# Fitting a nanobody to the helices of a RutC family protein

How does a binder grip a surface built largely from nonpolar side chains, with only scattered charges and polar groups to steer by? Burying hydrophobic surface pays only when shapes match, and any polar group buried along the way needs a partner. That is the problem posed by a patch of helices and loops on a RutC family protein from Vanrija.

The target: MTTSTNPNKTPVPAAGSTAIFTRVIQSGPLVFLAGQTGNDPATGKLVPGGIVPETVQAFASIKETLAHAGLGLEDLVSVTIYVRDYPENIAALNELYPTLFPAGVPLPVRTAVGVAALPRNAAAEYQVIAARRE

The starting nanobody: DVQLQASGGGSVQAGGSLRLSCVASQNIDRFVLLGWYRQVPGSQRERVALILKVIINYAGSVEGRFTISRDNAKNSIYLQMNNLKPEDSAVYYCRALRKDSYWGQGTQVTVSS

Folding the sequences together gives this model.
Amino acid sequence: MTTSTNPNKTPVPAAGSTAIFTRVIQSGPLVFLAGQTGNDPATGKLVPGGIVPETVQAFASIKETLAHAGLGLEDLVSVTIYVRDYPENIAALNELYPTLFPAGVPLPVRTAVGVAALPRNAAAEYQVIAARRE
Amino acid sequence: DVQLQASGGGSVQAGGSLRLSCVASQNIDRFVLLGWYRQVPGSQRERVALILKVIINYAGSVEGRFTISRDNAKNSIYLQMNNLKPEDSAVYYCRALRKDSYWGQGTQVTVSS
């Protein structure tokens, strides 16, 4: 190999990795997180109750993951939402979604799309990008 | 089945403080959402303050004046309400959500001008 590292592709070791992906990569001012579903971190199983409890858990997990990079939910700049059963789930998601962010901070840009299936039959999966302050 | 007992309401003059309590019959660690809502007659319940796992959210009208907290050992959540205004007068309900939503019976807060 002629190049073994890319200085613009820096894993955050405390966030960990799996055999098939890295959970957090820093690239310049941007911080990329792996997709997050509403899995209970203690059991690895989806929290019961559908999209609302799942979304609360997913964002709690995102907040803890961001903390490994010294960031919080207020630092999110982009949120892509993959929604199973979009027509049935999007209204409840939209009602909850603003409460996940601090008042007085601009919301991230957002896309929400319907998908046929998600891992572990999740109701939603969140792909987020944050920006470092420095 | 989960039971929530709300208390701590009362009457105060504007600028005063109250602390609401809500005691759950089960360990509050199991819930993804714990919070306080309020309702005036003829209106729908409105969000006041939420604990969404590790995320804290306040309605804009109460931010900076109200503080939500929890005590896992006492299975309790609290709402410290400072600098109360007549507009804060309502019945306050606590809520806990895991799979289903559970509500306390309500406690009246009355703020006179």
């Amino acid at each position: 190999m002629t190049t073994s590292t890319n200085p613009n592709k820096t894993p955050v070791p405390a966030a960990g990795s799996t055999a098939i992906f890295t959970r957090v990569i820093q690239s310049g001012p941007l911080v990329f997180l792996a997709g997050q579903t509403g899995n209970d971190p203690a059991t690895g199983k989806l929290v019961p109750g559908g999209i609302v409890p799942e979304t609360v858990q997913a964002f709690a997990s995102i907040k803890e993951t961001l903390a490994h990079a010294g960031l919080g939910l207020e630092d999110l700049v982009s949120v892509t939402i993959y929604v199973r059963d979009y027509p049935e789930n999007i209204a409840a998601l939209n009602e909850l979604y603003p409460t996940l962010f601090p008042a007085g901070v601009p919301l991230p840009v957002r896309t929400a799309v319907g998908v046929a299936a998600l891992p572990r039959n999740a109701a939603a999966e969140y792909q987020v990008i944050a920006a470092r302050r420095e | 089945d989960v039971q929530l007992q709300a208390s701590g309401g009362g009457s105060v003059q504007a600028g005063g403080s109250l602390r609401l309590s809500c005691v759950a019959s089960q360990n509050i660690d199991r819930f993804v959402l714990l919070g306080w809502y309020r309702q005036v007659p003829g209106s729908q319940r409105e969000r006041v303050a939420l604990i969404l796992k590790v995320i804290i959210n306040y309605a804009g009208s109460v931010e900076g004046r109200f503080t939500i907290s929890r005590d896992n050992a006492k299975n309790s959540i609290y709402l410290q309400m400072n600098n109360l205004k007549p507009e804060d007068s309502a019945v306050y309900y606590c809520r806990a959500l895991r799979k289903d939503s559970y509500w306390g019976q309500g406690t009246q807060v009355t703020v006179s001008s």

Numbering is sequential along each chain and follows no antibody scheme. All structures and effects on binding here are computed, not measured. Mutations are always in the binder, and each variant is compared with its parent, the best design so far.

## Across the binding loops

The variant L52->F + V54->A + R98->E is predicted to bind far worse. In the parent's CDR2, L52 rests against target V56 and T99, while V54 meets target A60 and K63, hydrogen bonding to the latter through the backbone. Binder R98, in CDR3, only grazes target P48 and P53. The variant has no reliable placement, and added bulk, lost bulk and charge reversal cannot be separated as causes.

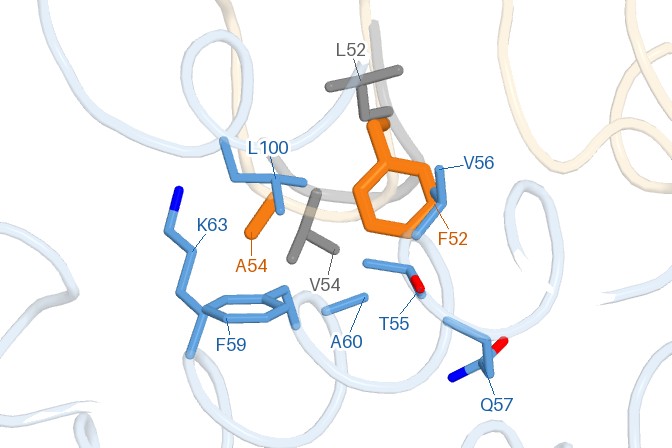
L52->F + V54->A overlaid on the parent's pose near target V56, A60 and K63, with old side chains gray, new ones orange and target residues blue. Here and below, any dashes link polar atoms that lie close in one sampled model; the text follows the consensus of the predictions, so the two can differ.

With V32->L + N57->Q + R98->L, predicted affinity decreases sharply. Binder V32, in CDR1, normally sits against target P53 and V56, and binder N57, in CDR2, hydrogen bonds to the backbone of target T99. Both replacements are longer and might overshoot their partners, but with three mutations and an uncertain pose, none can be singled out.

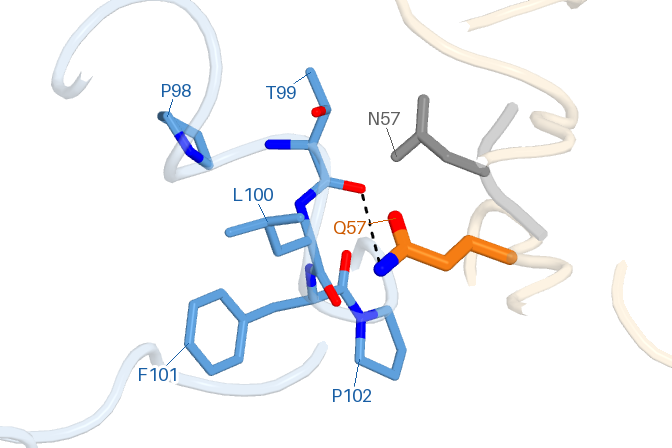
N57->Q beside target T99, L100 and F101.

## CDR2 and the edge of CDR3

I55->V is expected to hurt badly. The parent's isoleucine reaches a hydrophobic cluster formed by target F59, L73 and L100. Valine is only one carbon smaller, yet the model no longer settles on a complex, suggesting that reach matters here.

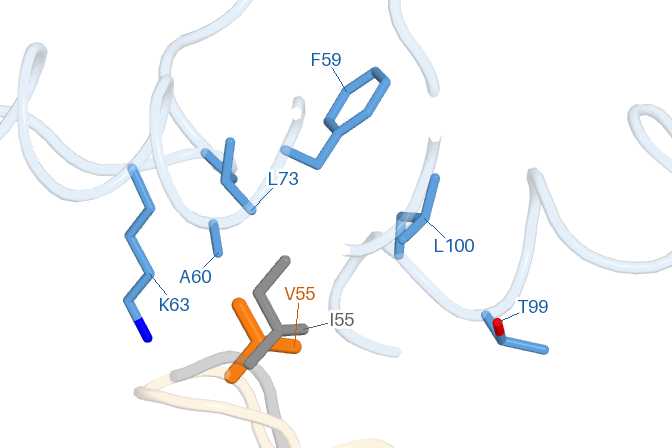
I55->V overlaid on the parent's pose near target F59, L73 and L100.

For L97->E, the predicted effect is strongly negative. This CDR3 leucine only brushes target V52, so lost contact hardly explains why the placement becomes uncertain. A charge beside a nonpolar surface may be costly, or the leucine may support its own loop.

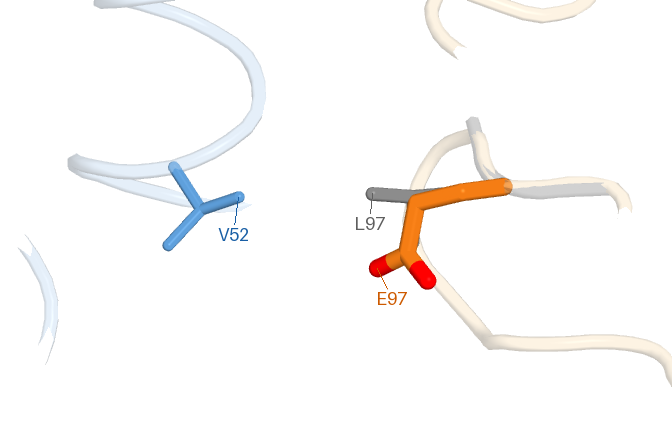
L97->E overlaid on the parent's pose beside target V52.

V54->E is predicted to bind much more weakly. A glutamate near target K63 might seem to offer a salt bridge, but no dependable pose emerges. The parent's valine lies against that lysine and target A60, so the position probably calls for nonpolar surface.

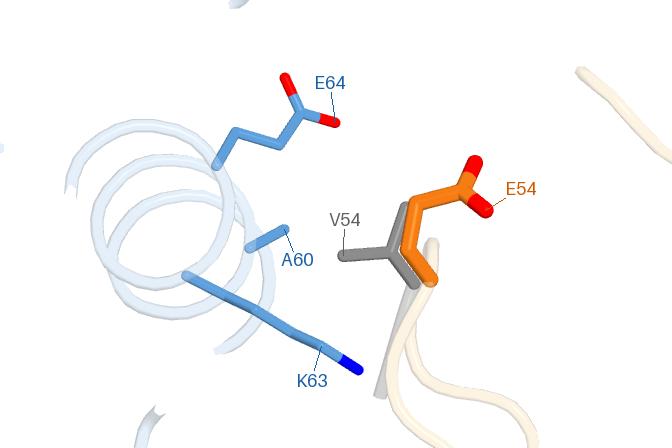
V54->E overlaid on the parent's pose near target A60, K63 and E64.

Predicted affinity also decreases steeply with I55->Y, which leaves the binding mode unresolved. Tyrosine brings a rigid ring and a hydroxyl to the spot where isoleucine meets target F59, L73 and L100. The hydroxyl may lack a partner, or the ring may not suit this parent's pose.

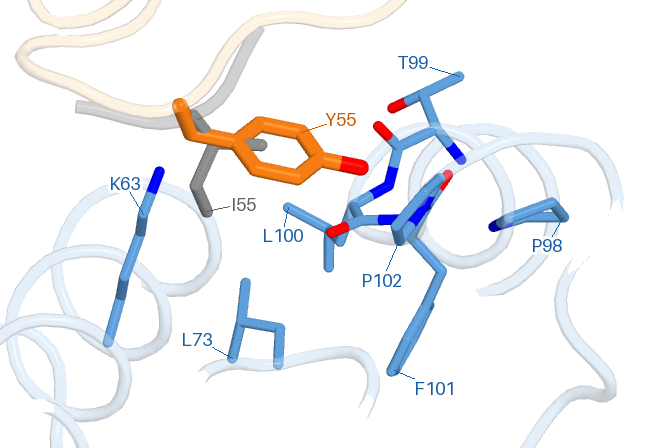
I55->Y overlaid on the parent's pose near target L73, L100 and F101.

N57->S is expected to hurt, though less severely. The parent's asparagine both leans on target T99 and hydrogen bonds to its backbone. Serine is polar too, but may be too short to do the same, and the variant's placement is uncertain.

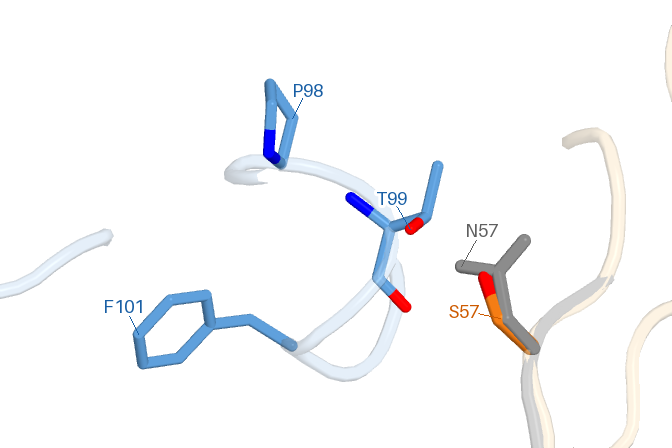
N57->S overlaid on the parent's pose near target P98, T99 and F101.

The L52->G variant is predicted to bind far worse, again without a trustworthy pose. Glycine removes the side chain that touches target V56 and T99. It also frees the backbone, which could loosen CDR2.

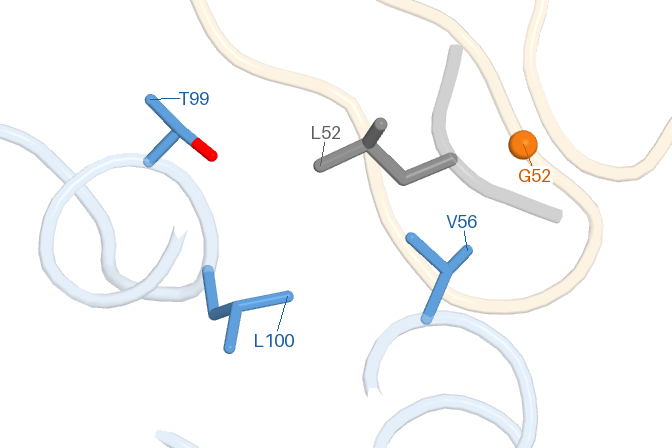
L52->G overlaid on the parent's pose near target V56, T99 and L100.

V54->N has a large negative predicted effect, and the model cannot place it with confidence. Asparagine is close to valine in size but presents a polar amide to target A60 and K63. Together with the glutamate result, this suggests that polarity is unwelcome here.

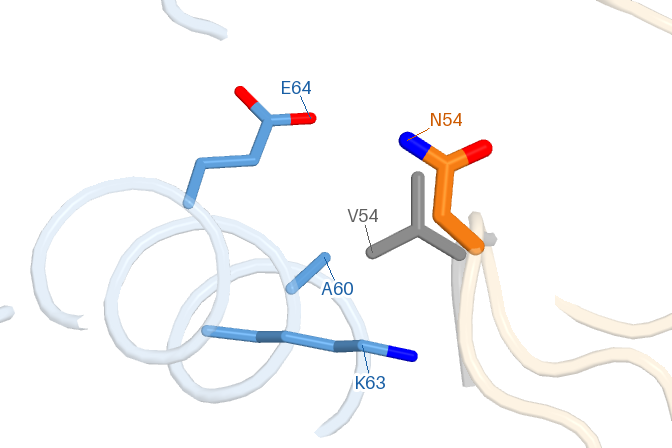
V54->N overlaid on the parent's pose near target A60, K63 and E64.

R98->V leaves predicted affinity essentially unchanged. The arginine skims target P48 and P53, and valine skims only the latter. Binder N57 gains a hydrogen bond to the backbone of target F101, with no net benefit. The arginine seems dispensable, but the starting design remains the parent.

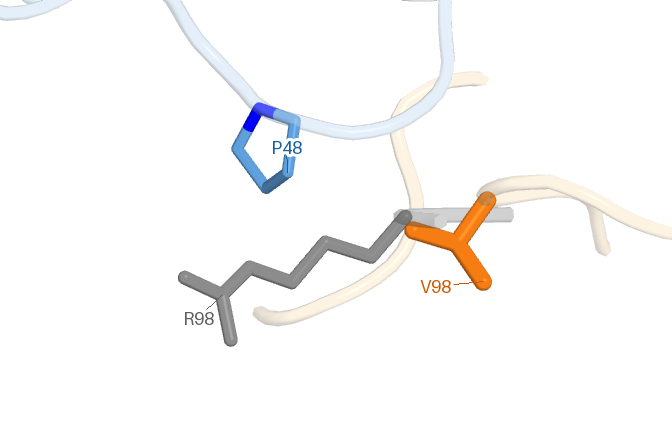
R98->V beside target P48.

## CDR1 and CDR2 against the helices

K53->P is predicted to bind more tightly, and becomes the parent. The lysine lies across target V56 and A60, whereas proline touches only V56, and the whole pose shifts. Binder V54 now reaches target F59, L73 and L100. In exchange, binder L52 eases away from target V56 and T99, and framework R47 lets go of target T99. Proline restricts the backbone, so it plausibly helps by shaping CDR2 to bring its neighbor into the hydrophobic cluster.

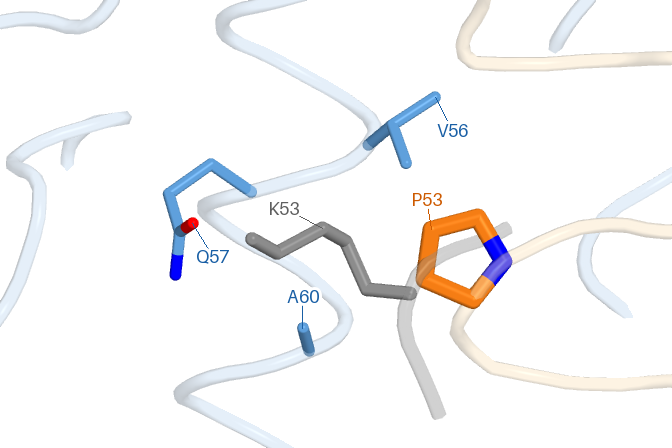
K53->P near target V56, Q57 and A60.

Adding L33->Q increases predicted affinity again, and this mutation is carried forward too. The CDR1 leucine makes only glancing contact with target L96 and T99. Glutamine hydrogen bonds to that threonine, and binder V54 gains contact with target K63. The likely lesson is that a polar side chain can beat a loosely placed hydrophobic one when it finds a partner.

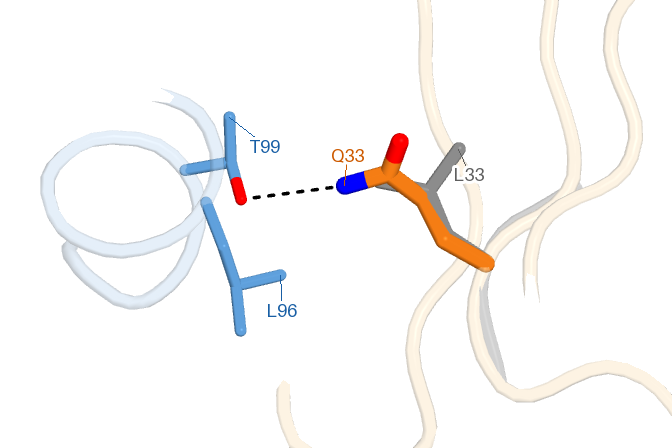
L33->Q beside target L96 and T99.

V32->Y + L50->T + P53->M is expected to hurt greatly and yields no dependable pose. It puts a large ring where binder V32 meets target P53 and V56, shrinks the CDR2 leucine resting on target T99, and removes the newly acquired proline. Any of these could be responsible.

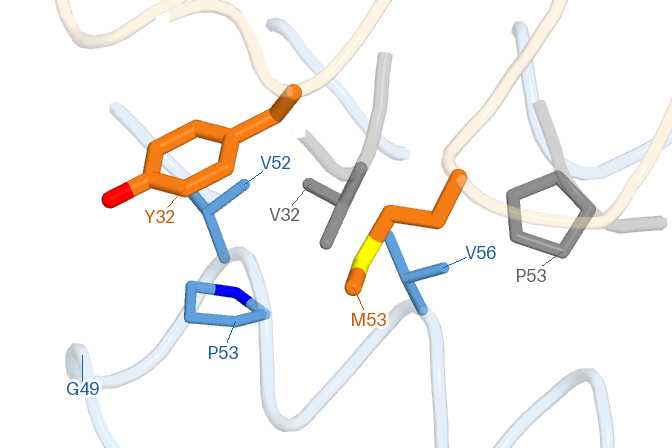
V32->Y + P53->M near target V52, P53 and V56.

L52->H is predicted to bind far worse. In this parent, the leucine only lightly touches target V56, L96, T99 and L100. Histidine hydrogen bonds to the backbone of target T99 and presses against target L100, and binder R47 regains its contact with T99. However, binder V54 loses target K63 and L73, and binder N57 loses its own bond to the T99 backbone. The local gain appears to come at the expense of more valuable contacts.

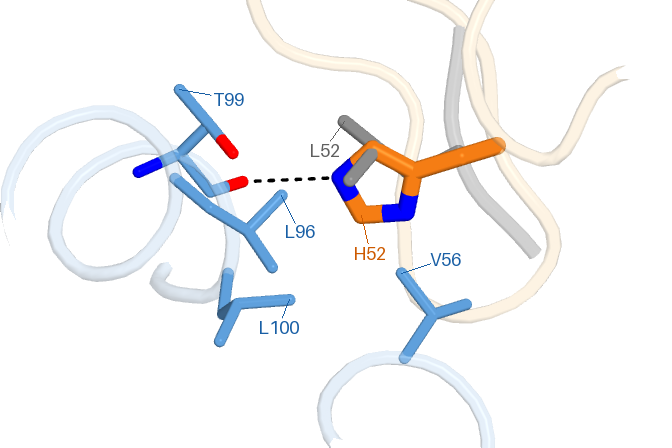
L52->H near target V56, T99 and L100.

## CDR3 and its partner loops

The predicted effect of D29->S + V32->I + R98->K is strongly negative. Binder D29, in CDR1, has no steady target contact, V32 sits against target P53 and V56, and R98 skirts target P48, G49, V52 and P53. The changes look mild, yet the pose becomes uncertain, and the contacts do not explain why. Every variant that enlarges binder V32 fares badly, though none tests it alone.

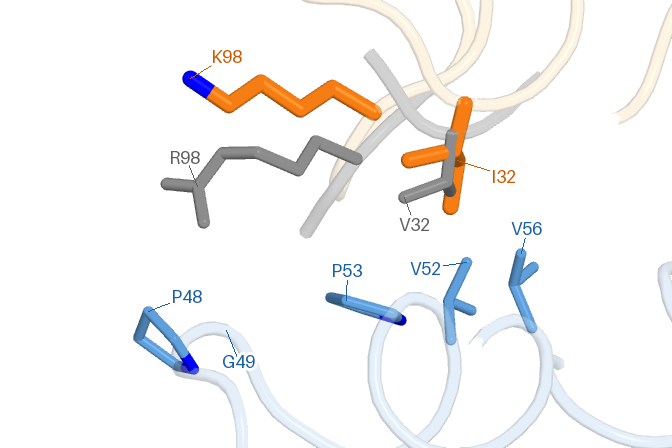
V32->I + R98->K near target P48, G49, P53 and V56.

V54->F + I55->F + R98->Y is predicted to bind better, and all three mutations are kept. Binder F54 retains the valine's contacts with target F59, A60, K63 and L73 and the backbone hydrogen bond to K63, while trading target L100 for V56. Binder I55 touches target L100, F101 and P102 in this parent, and F55 keeps the first two. In CDR3, Y98 replaces the arginine's fleeting contacts with a hydrogen bond to the backbone of target P48 and a seat against target G49 and P53.

Broad aromatic surfaces plausibly suit these nonpolar patches, but no single mutation can take the credit. Nor does F55 prove that the hydroxyl was the trouble with I55->Y, since the parent and pose differ.

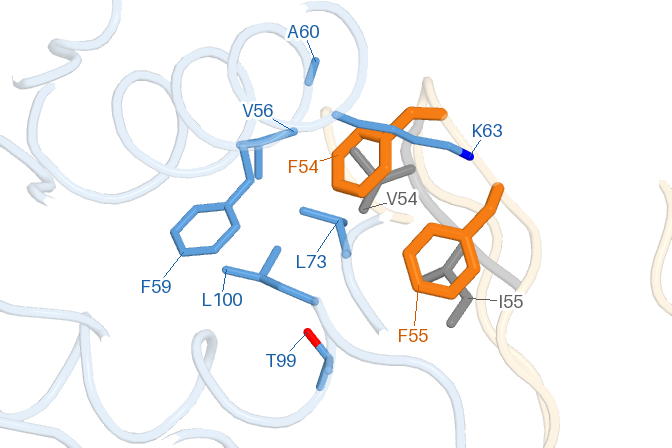
V54->F + I55->F against target F59, K63, L73 and L100.

## What this target wants

The best design overall carries L33->Q + K53->P + V54->F + I55->F + R98->Y. It is predicted to bind far better than the start, with a confidently modelled interface.

Its sequence: DVQLQASGGGSVQAGGSLRLSCVASQNIDRFVQLGWYRQVPGSQRERVALILPFFINYAGSVEGRFTISRDNAKNSIYLQMNNLKPEDSAVYYCRALYKDSYWGQGTQVTVSS

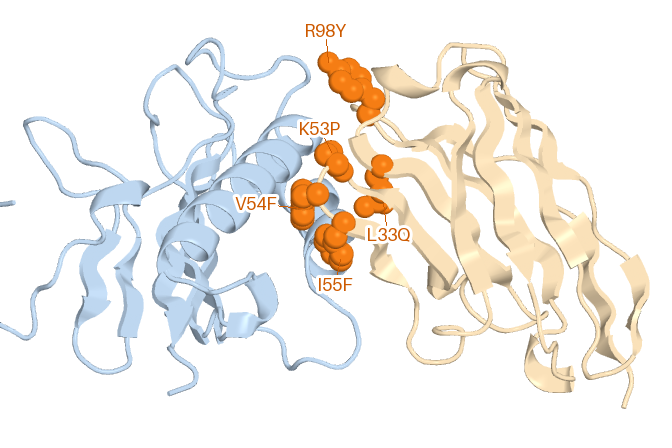
The final complex, with the target pale blue, the binder pale orange and side chains that differ from the start as orange spheres.

The predictions favor a hydrophobic CDR2 tip, with binder positions 54 and 55 covering target F59, L73, L100 and F101. Paired phenylalanines serve well there, next to a proline at binder position 53. Around target T99, the model prefers polar side chains of the right reach: binder Q33 bonds to the threonine, and binder N57 to the backbone of target T99 and F101.

On the other flank, binder V32 and Y98 cover target P53, with binder L97 against target V52 and binder K99 against target G49. The final model also pairs binder R95 with target E95 in a salt bridge, which no variant tests.

The predictions argue against polar side chains at binder position 54, valine or tyrosine at 55 in the starting pose, serine at 57 and glutamate at 97. They favor keeping binder L52 and, more tentatively, V32. Above all, they favor new hydrogen bonds that leave the hydrophobic contacts of CDR2 intact.